# A helical minibinder against a bacterial YdhG-like domain

An arginine projects from a helix of the target, a bacterial YdhG-like domain-containing protein, offering both a charged tip and a hydrocarbon stem. Around it lie a glutamate, a pair of leucines and loops bearing lysines and asparagines. All structures and binding outcomes here are computed predictions, without experimental support.

Target sequence: MSKLKITTNPEFEAKLETYPDFVRDKLKDLRELVIETAEEIPEITDLEETLKWGEPSFLTKTGSTLRMDWKKKNPNQYQMYFKCTSRLVETFKLVFGDLFEYEKNRAIIFQLDQEIPVIELKKCIKATLMYHKVKNDLTLGI

Starting minibinder, 63 residues: GFSNMTKEEVEETIERLTRLEIQLYMMLQRAKNGGSPEYRRMVERAKRAVERRLEQADRRANQ

Predicted structure:
């Protein structure tokens, strides 16, 4: 069993509390899903929660930065973000197709009333947290 | 490189490069199953060129 050390910048926690009530729990649910996924990966011993560009962000030594946010201009959706120069989102499109809604090659979009396909999203999160270990696999281990 | 492009143009170029990279990985996987060595080398060279372009884009995003 892996033992995960989580290091959380106080600004990460503060940012989560700034979101409107209707989406705050959704973002906290995404946070828990990232933590759960990291706990299931033996190679991941450290997870950092911090801010990048003002957005809650998750960092591992083996992976690409994973971010999440809600934008006021699109109040009925929230997003998980991936490095746009990676193969992550394009690979998600290849494997999962229209199971997710995407923004270009940088994001998965969630509607507030959507039931999240948890099993499939965890595969996306795993590929992100392990990106540097799986980047030469056609489907990034998915 | 990317210095004279709008933000939107850079994003579109990155999107095309990542799609091309996936196509090149698919071509390499098929080549392992019966492609000529010459074809494999050509695809690998193309893939490395795409990777270098994406690394360049990534470095500029971090400035």
């Amino acid at each position: 069993m892996s033992k995960l050390k989580i290091t959380t910048n106080p600004e990460f926690e503060a940012k989560l509390e700034t979101y409107p009530d209707f989406v705050r729990d959704k973002l906290k649910d995404l946070r828990e899903l990232v933590i759960e996924t990291a706990e299931e990966i033996p190679e991941i011993t450290d997870l950092e929660e911090t801010l990048k560009w003002g957005e809650p962000s998750f960092l591992t030594k083996t992976g690409s930065t994973l971010r999440m946010d809600w934008k006021k201009k699109n109040p009925n959706q929230y997003q998980m973000y991936f490095k746009c120069t990676s193969r992550l989102v394009e690979t998600f499109k290849l494997v999962f197709g229209d199971l997710f809604e995407y923004e270009k090659n940088r994001a998965i979009i969630f509607q507030l009333d959507q039931e999240i396909p948890v099993i499939e999203l965890k595969k996306c999160i795993k590929a992100t947290l392990m990106y540097h270990k799986v980047k030469n696999d056609l489907t990034l281990g998915i | 490189g990317f210095s004279n492009m709008t933000k939107e143009e850079v994003e579109e170029t990155i999107e095309r490069l990542t799609r091309l990279e996936i196509q090149l990985y698919m071509m390499l996987q098929r080549a392992k199953n019966g492609g000529s060595p010459e074809y494999r080398r050509m695809v690998e060279r193309a893939k490395r060129a795409v990777e270098r372009r994406l690394e360049q884009a990534d470095r500029r995003a971090n400035q």

The binder's first helix runs past that arginine, target Arg87, while its second meets target Lys83 and Thr85. Each design edits the baseline, the best binder so far.

## The first helix and its flanking contacts

With Glu11 to Asp and Glu21 to Asp, predicted binding goes down. In the baseline, Glu11 grazes target Lys104 and Glu21 rests against target Arg87. Aspartate may be too short to reach, but the variant has no reliable pose, and the edits cannot be separated.

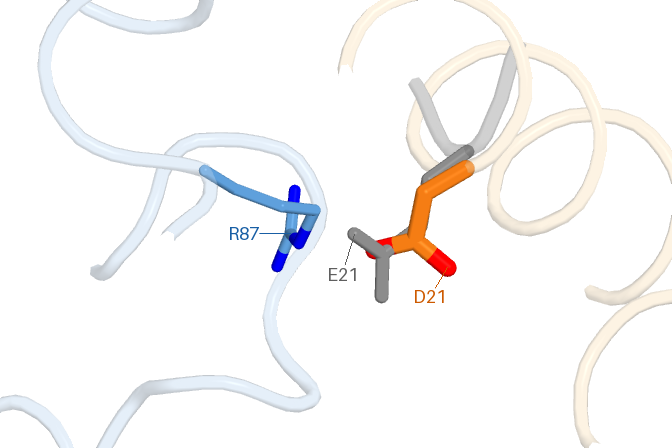
Glu21 to Asp beside target Arg87, with the old side chain gray, the new one orange and the target blue. Throughout, dashed lines are the polar contacts of just the one model drawn; some don't hold up in repeat predictions, and the text doesn't count them.

Modelled binding under Arg19 to Lys and Leu54 to Gln is impaired. Arg19 originally forms a salt bridge with target Glu90, and Leu54, on the second helix, leans on target Thr85. The new placement is uncertain, though polar glutamine may replace leucine's packing poorly.

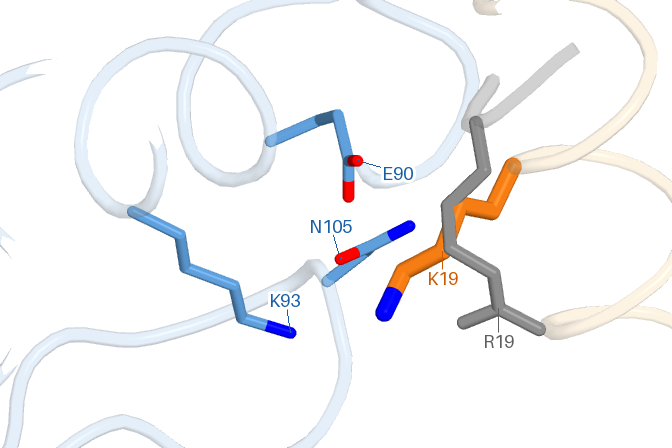
Arg19 to Lys near target Glu90, Lys93 and Asn105.

The predicted effect of Glu11 to Met and Glu21 to Leu is neutral. Met11 reaches target Cys84, Leu21 keeps the contact with target Arg87, and Ile22 gains target Arg87 and Thr91. Arg19 loses its salt bridge, perhaps offsetting the added packing, and the baseline stands.

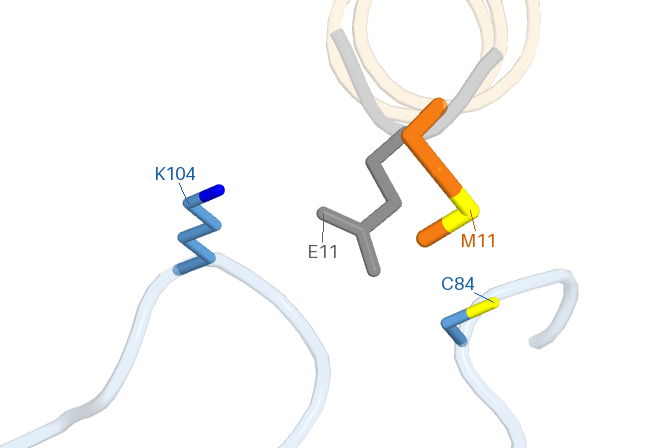
Glu11 to Met with target Cys84 and Lys104.

## The tyrosine and the helix leading to it

Modelling Tyr25 to Trp with Leu54 to Thr suggests poorer binding. Tyr25 lies against target Arg87 and Asn136, hydrogen-bonding to the latter and to the backbone of target Lys135. Tryptophan lacks the hydroxyl, and threonine offers target Thr85 less surface than leucine. Either could explain why no dependable pose emerges.

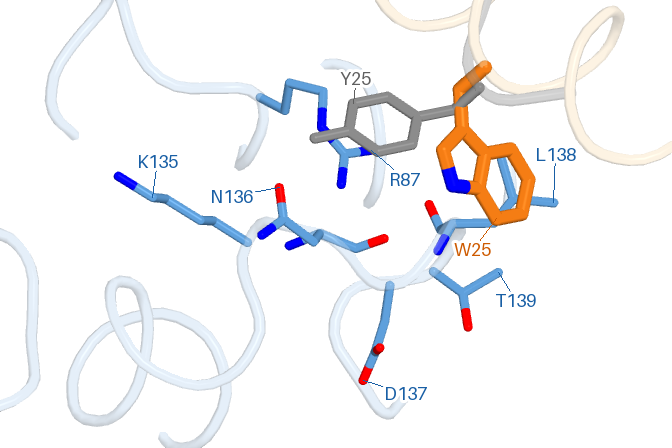
Tyr25 to Trp, laid onto the baseline pose, near target Arg87, Lys135, Asn136 and Leu138.

With Tyr25 to Asp and Ala57 to Gln, expected binding falls. Aspartate has neither the ring nor the reach of tyrosine, while glutamine adds bulk where Ala57 only brushes target Thr85. The complex is too uncertain to show which matters.

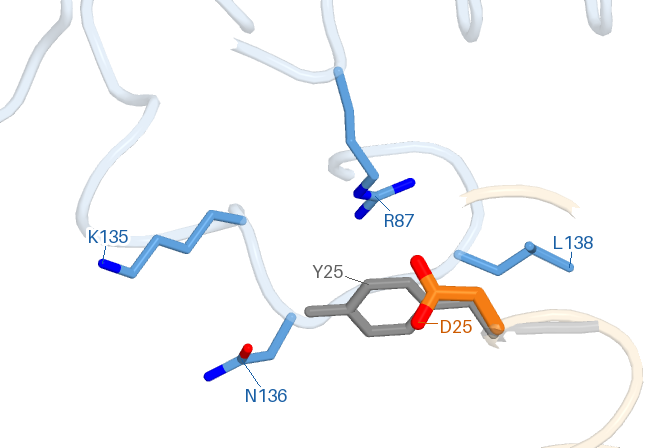
Tyr25 to Asp, laid onto the baseline pose, with target Arg87, Lys135, Asn136 and Leu138.

Predicted binding under Ile14 to Tyr and Arg19 to Glu is weakened. Ile14 fits against target Cys84 and Thr85, where a ring may be too large, and Glu19 would face the like charge of target Glu90. Without a settled pose, both remain inferences.

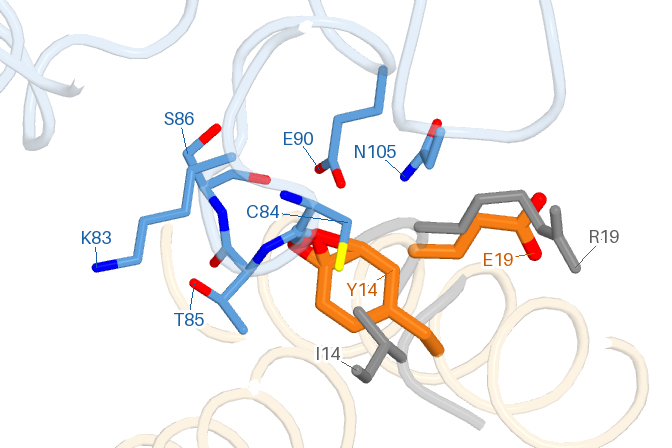
Ile14 to Tyr and Arg19 to Glu near target Cys84, Thr85, Glu90 and Asn105.

The computed effect of Arg19 to Tyr and Tyr25 to His is detrimental. One edit removes the positive charge facing target Glu90; the other shortens the side chain reaching target Lys135 and Asn136. The binder cannot be placed reliably, and the starting design remains the baseline.

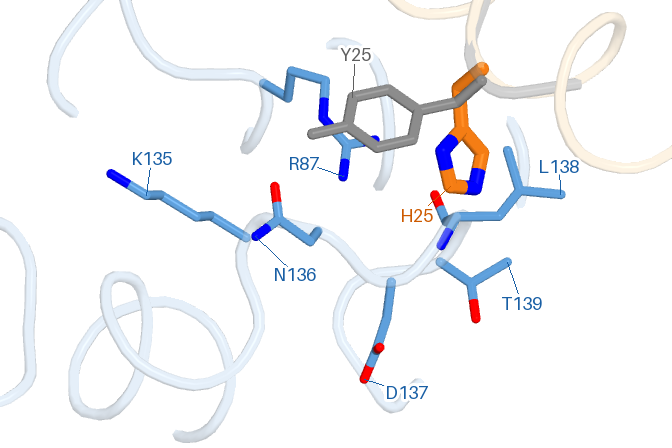
Tyr25 to His, laid onto the baseline pose, near target Arg87, Lys135, Asn136 and Leu138.

## Around target Glu90

Modelling Ile22 to Val suggests better binding. Isoleucine touches target Glu90, whereas valine, one carbon smaller, meets target Arg87 too. Thr18 gains target Thr85 and Gln29 gains target Leu138, although Arg19 loses its salt bridge. The smaller side chain may let the helix seat more closely. Val22 enters the baseline.

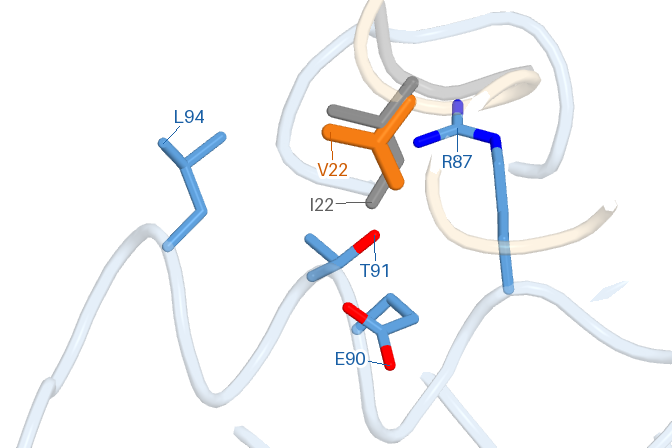
Ile22 to Val among target Arg87, Glu90, Thr91 and Leu94.

With Arg19 to Asn, predicted binding stays put. A hydrogen bond to target Glu90 replaces packing against it, suggesting that a positive charge is dispensable here. The baseline keeps Arg19.

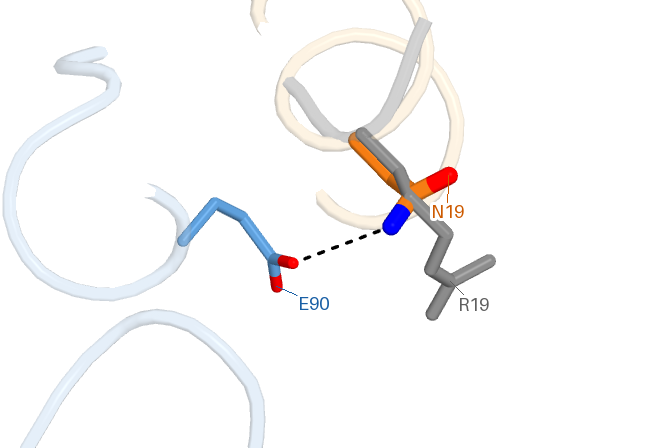
Arg19 to Asn beside target Glu90.

Computed binding under Glu15 to Gln and Gln29 to Glu is improved. Gln15 preserves the packing against target Lys104 and Asn105 while removing a negative charge near target Glu90. Residue 29 touches target Leu138 as before. Relief of repulsion is plausible, but neither edit is tested alone, and both are carried forward.

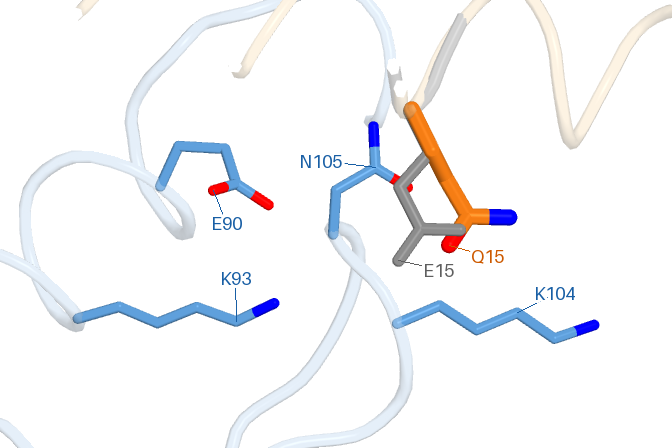
Glu15 to Gln with target Glu90, Lys93, Lys104 and Asn105.

## The loops at either end of the site

The predicted effect of Tyr25 to Trp and Lys47 to Tyr is strongly detrimental. Baseline Tyr25 now also contacts target Leu138, while Lys47, on the second helix, skims target Asn136. No convincing pose results; two bulky rings may crowd this loop, and tryptophan cannot copy tyrosine's hydrogen-bond geometry.

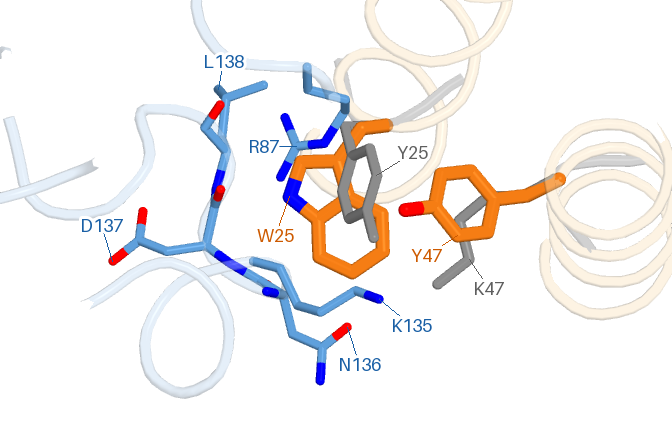
Tyr25 to Trp and Lys47 to Tyr near target Arg87, Lys135, Asn136 and Leu138.

Modelling Glu11 to Asp with Ile14 to Leu suggests stronger binding. Asp11 retains the baseline's salt bridge to target Lys104, and Leu14 still covers target Cys84 and Thr85. The gains appear elsewhere, as Thr18 meets target Arg87 and Leu54 regains target Thr85, perhaps through a small adjustment in fit. Both edits join the baseline.

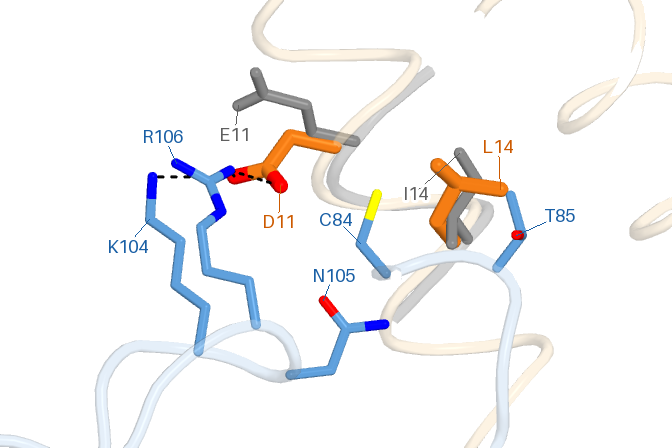
Ile14 to Leu and Glu11 to Asp near target Cys84, Thr85, Lys104 and Asn105.

## Around target Leu138

With Glu29 to Leu, predicted binding drops sharply. Glu29 lies against target Leu138, so leucine might seem a natural partner, yet the variant finds no trustworthy pose. The contacts do not explain this result.

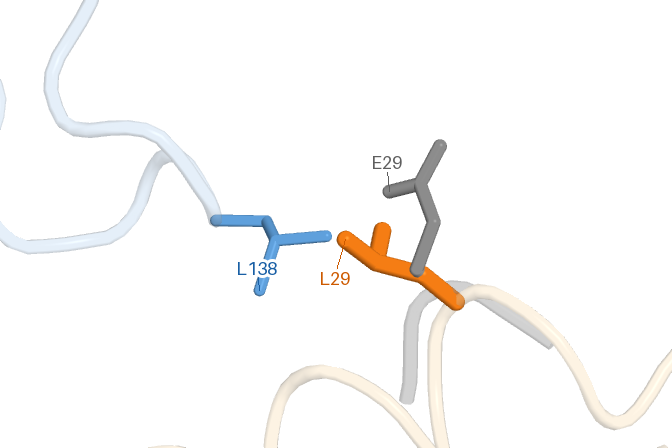
Glu29 to Leu, laid onto the baseline pose, beside target Leu138.

Expected binding under Tyr25 to His is severely impaired. Tyrosine's hydrogen bonds and its packing against target Arg87, Asn136 and Leu138 disappear; histidine holds no steady contact, and the binder shifts. This lone edit suggests that a polar ring is insufficient without tyrosine's reach and hydroxyl.

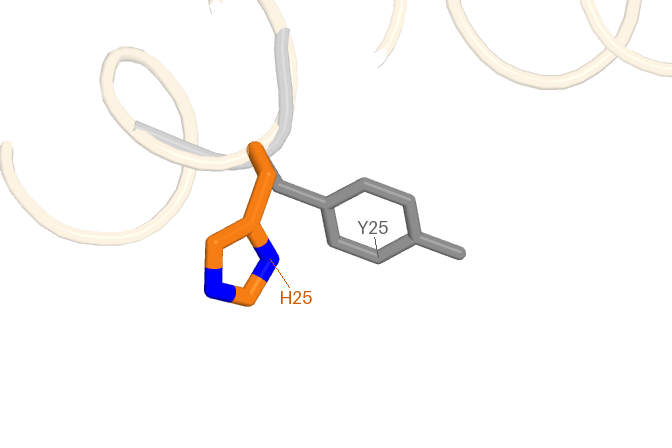
Tyr25 to His, with the baseline binder laid onto the new pose and no target residue near enough to draw.

The computed effect of Glu21 to Asp and Met26 to Arg is highly unfavorable. Asp21 still touches target Arg87 but lacks the salt bridge Glu21 now makes to target Lys135. Met26 spans target Leu94 and Leu138, whereas arginine keeps only Leu138 and brings charge to a nonpolar patch. Either loss could contribute.

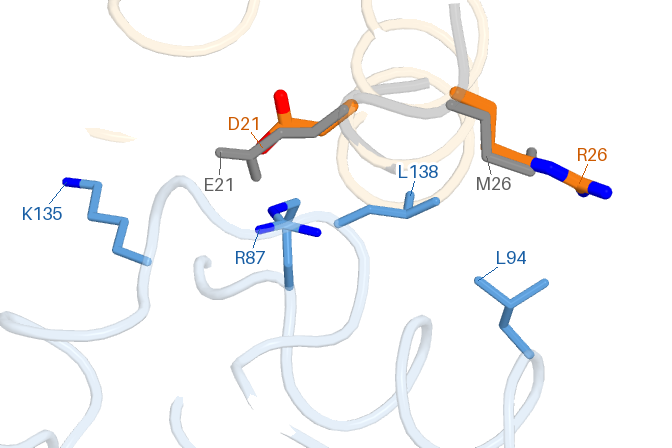
Met26 to Arg and Glu21 to Asp with target Arg87, Leu94, Lys135 and Leu138.

## Around target Thr85

Modelling Arg19 to Ala with Asp58 to Ser suggests much poorer binding. Asp58, on the second helix, forms a salt bridge with target Lys83 and a hydrogen bond with target Thr85. Serine lacks the charge, and alanine offers target Glu90 little surface. The resulting pose is unresolved.

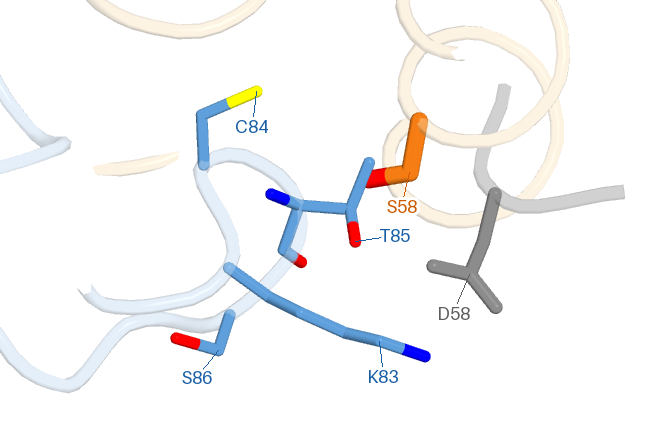
Asp58 to Ser, laid onto the baseline pose, with target Lys83, Cys84, Thr85 and Ser86.

With Ala57 to Glu and Asp58 to Tyr, predicted binding falls steeply. Both edits add bulk near target Thr85, and the acid at 57 apparently cannot stand in for Asp58 opposite target Lys83. No reliable complex is available to distinguish crowding from lost charge pairing.

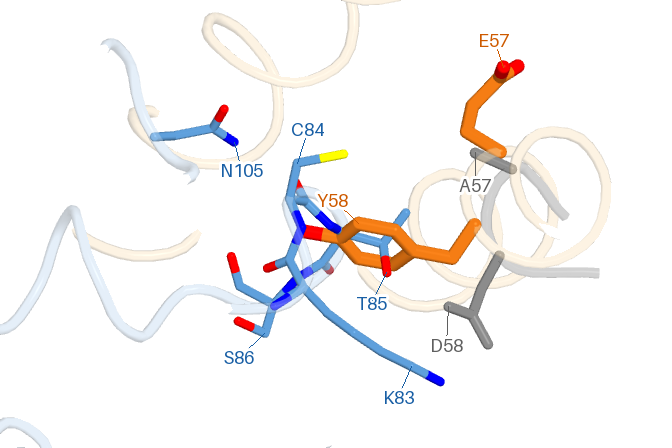
Asp58 to Tyr and Ala57 to Glu, laid onto the baseline pose, near target Lys83, Thr85 and Asn105.

Modelled binding under Leu14 to Ala and Thr18 to Val is greatly impaired. Alanine gives up leucine's packing and merely grazes target Thr85 and Asn105. Valine touches target Thr85, Ser86, Arg87 and Glu90 but lacks threonine's hydrogen bond to target Asn105. Asp11 also loses its salt bridge, and Val22 its contact with target Glu90. Valine's wider packing apparently cannot compensate.

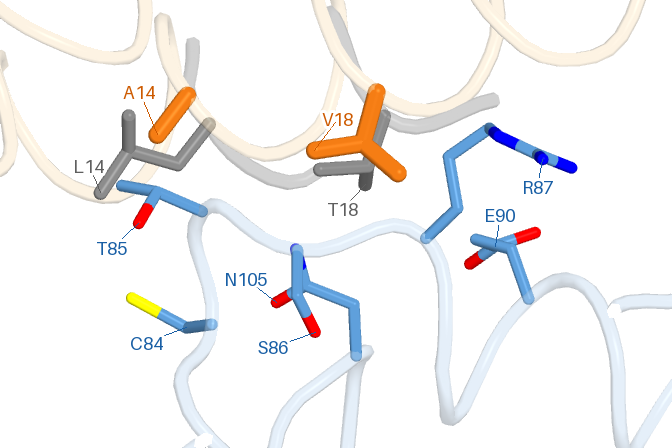
Thr18 to Val and Leu14 to Ala near target Cys84, Thr85, Arg87, Glu90 and Asn105.

## The whole interface

The best design carries Glu11 to Asp, Ile14 to Leu, Glu15 to Gln, Ile22 to Val and Gln29 to Glu. Its predicted binding is far better than the start's, and its confidently modelled interface includes a salt bridge from binder Glu51 to target Lys135.

Final sequence: GFSNMTKEEVDETLQRLTRLEVQLYMMLERAKNGGSPEYRRMVERAKRAVERRLEQADRRANQ

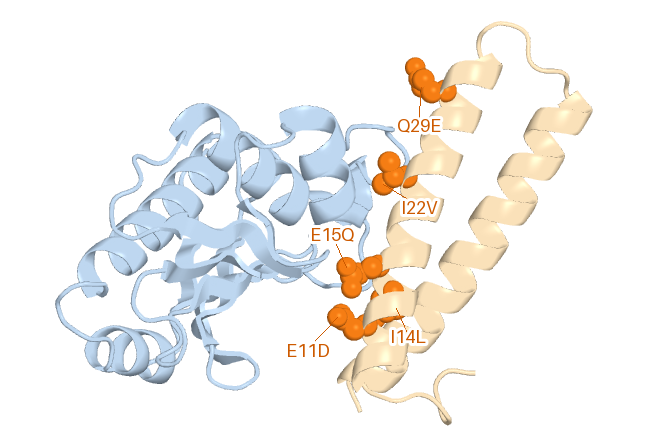
The final complex, with the target pale blue, the binder pale orange and side chains that differ from the start as orange spheres.

Along the binder's first helix, the predictions favor tyrosine at 25, lying against target Arg87 and hydrogen-bonding to the nearby loop, and a compact valine at 22. From paired edits, they also favor leucine at 14, threonine at 18, methionine at 26 for the target's leucines, and neutral glutamine at 15 near target Glu90. Acids at 11, 21 and 58 meet target Lys104, Lys135 and Lys83, while Leu54 covers target Thr85. Position 19 accepts arginine or asparagine.

The predictions disfavor replacing Tyr25 or putting leucine at 29. With less certainty about the individual edits, they also disfavor removing the acid at 58, shortening the one at 21, arginine at 26, polar residues at 54, and either a tiny or an aromatic side chain at 14.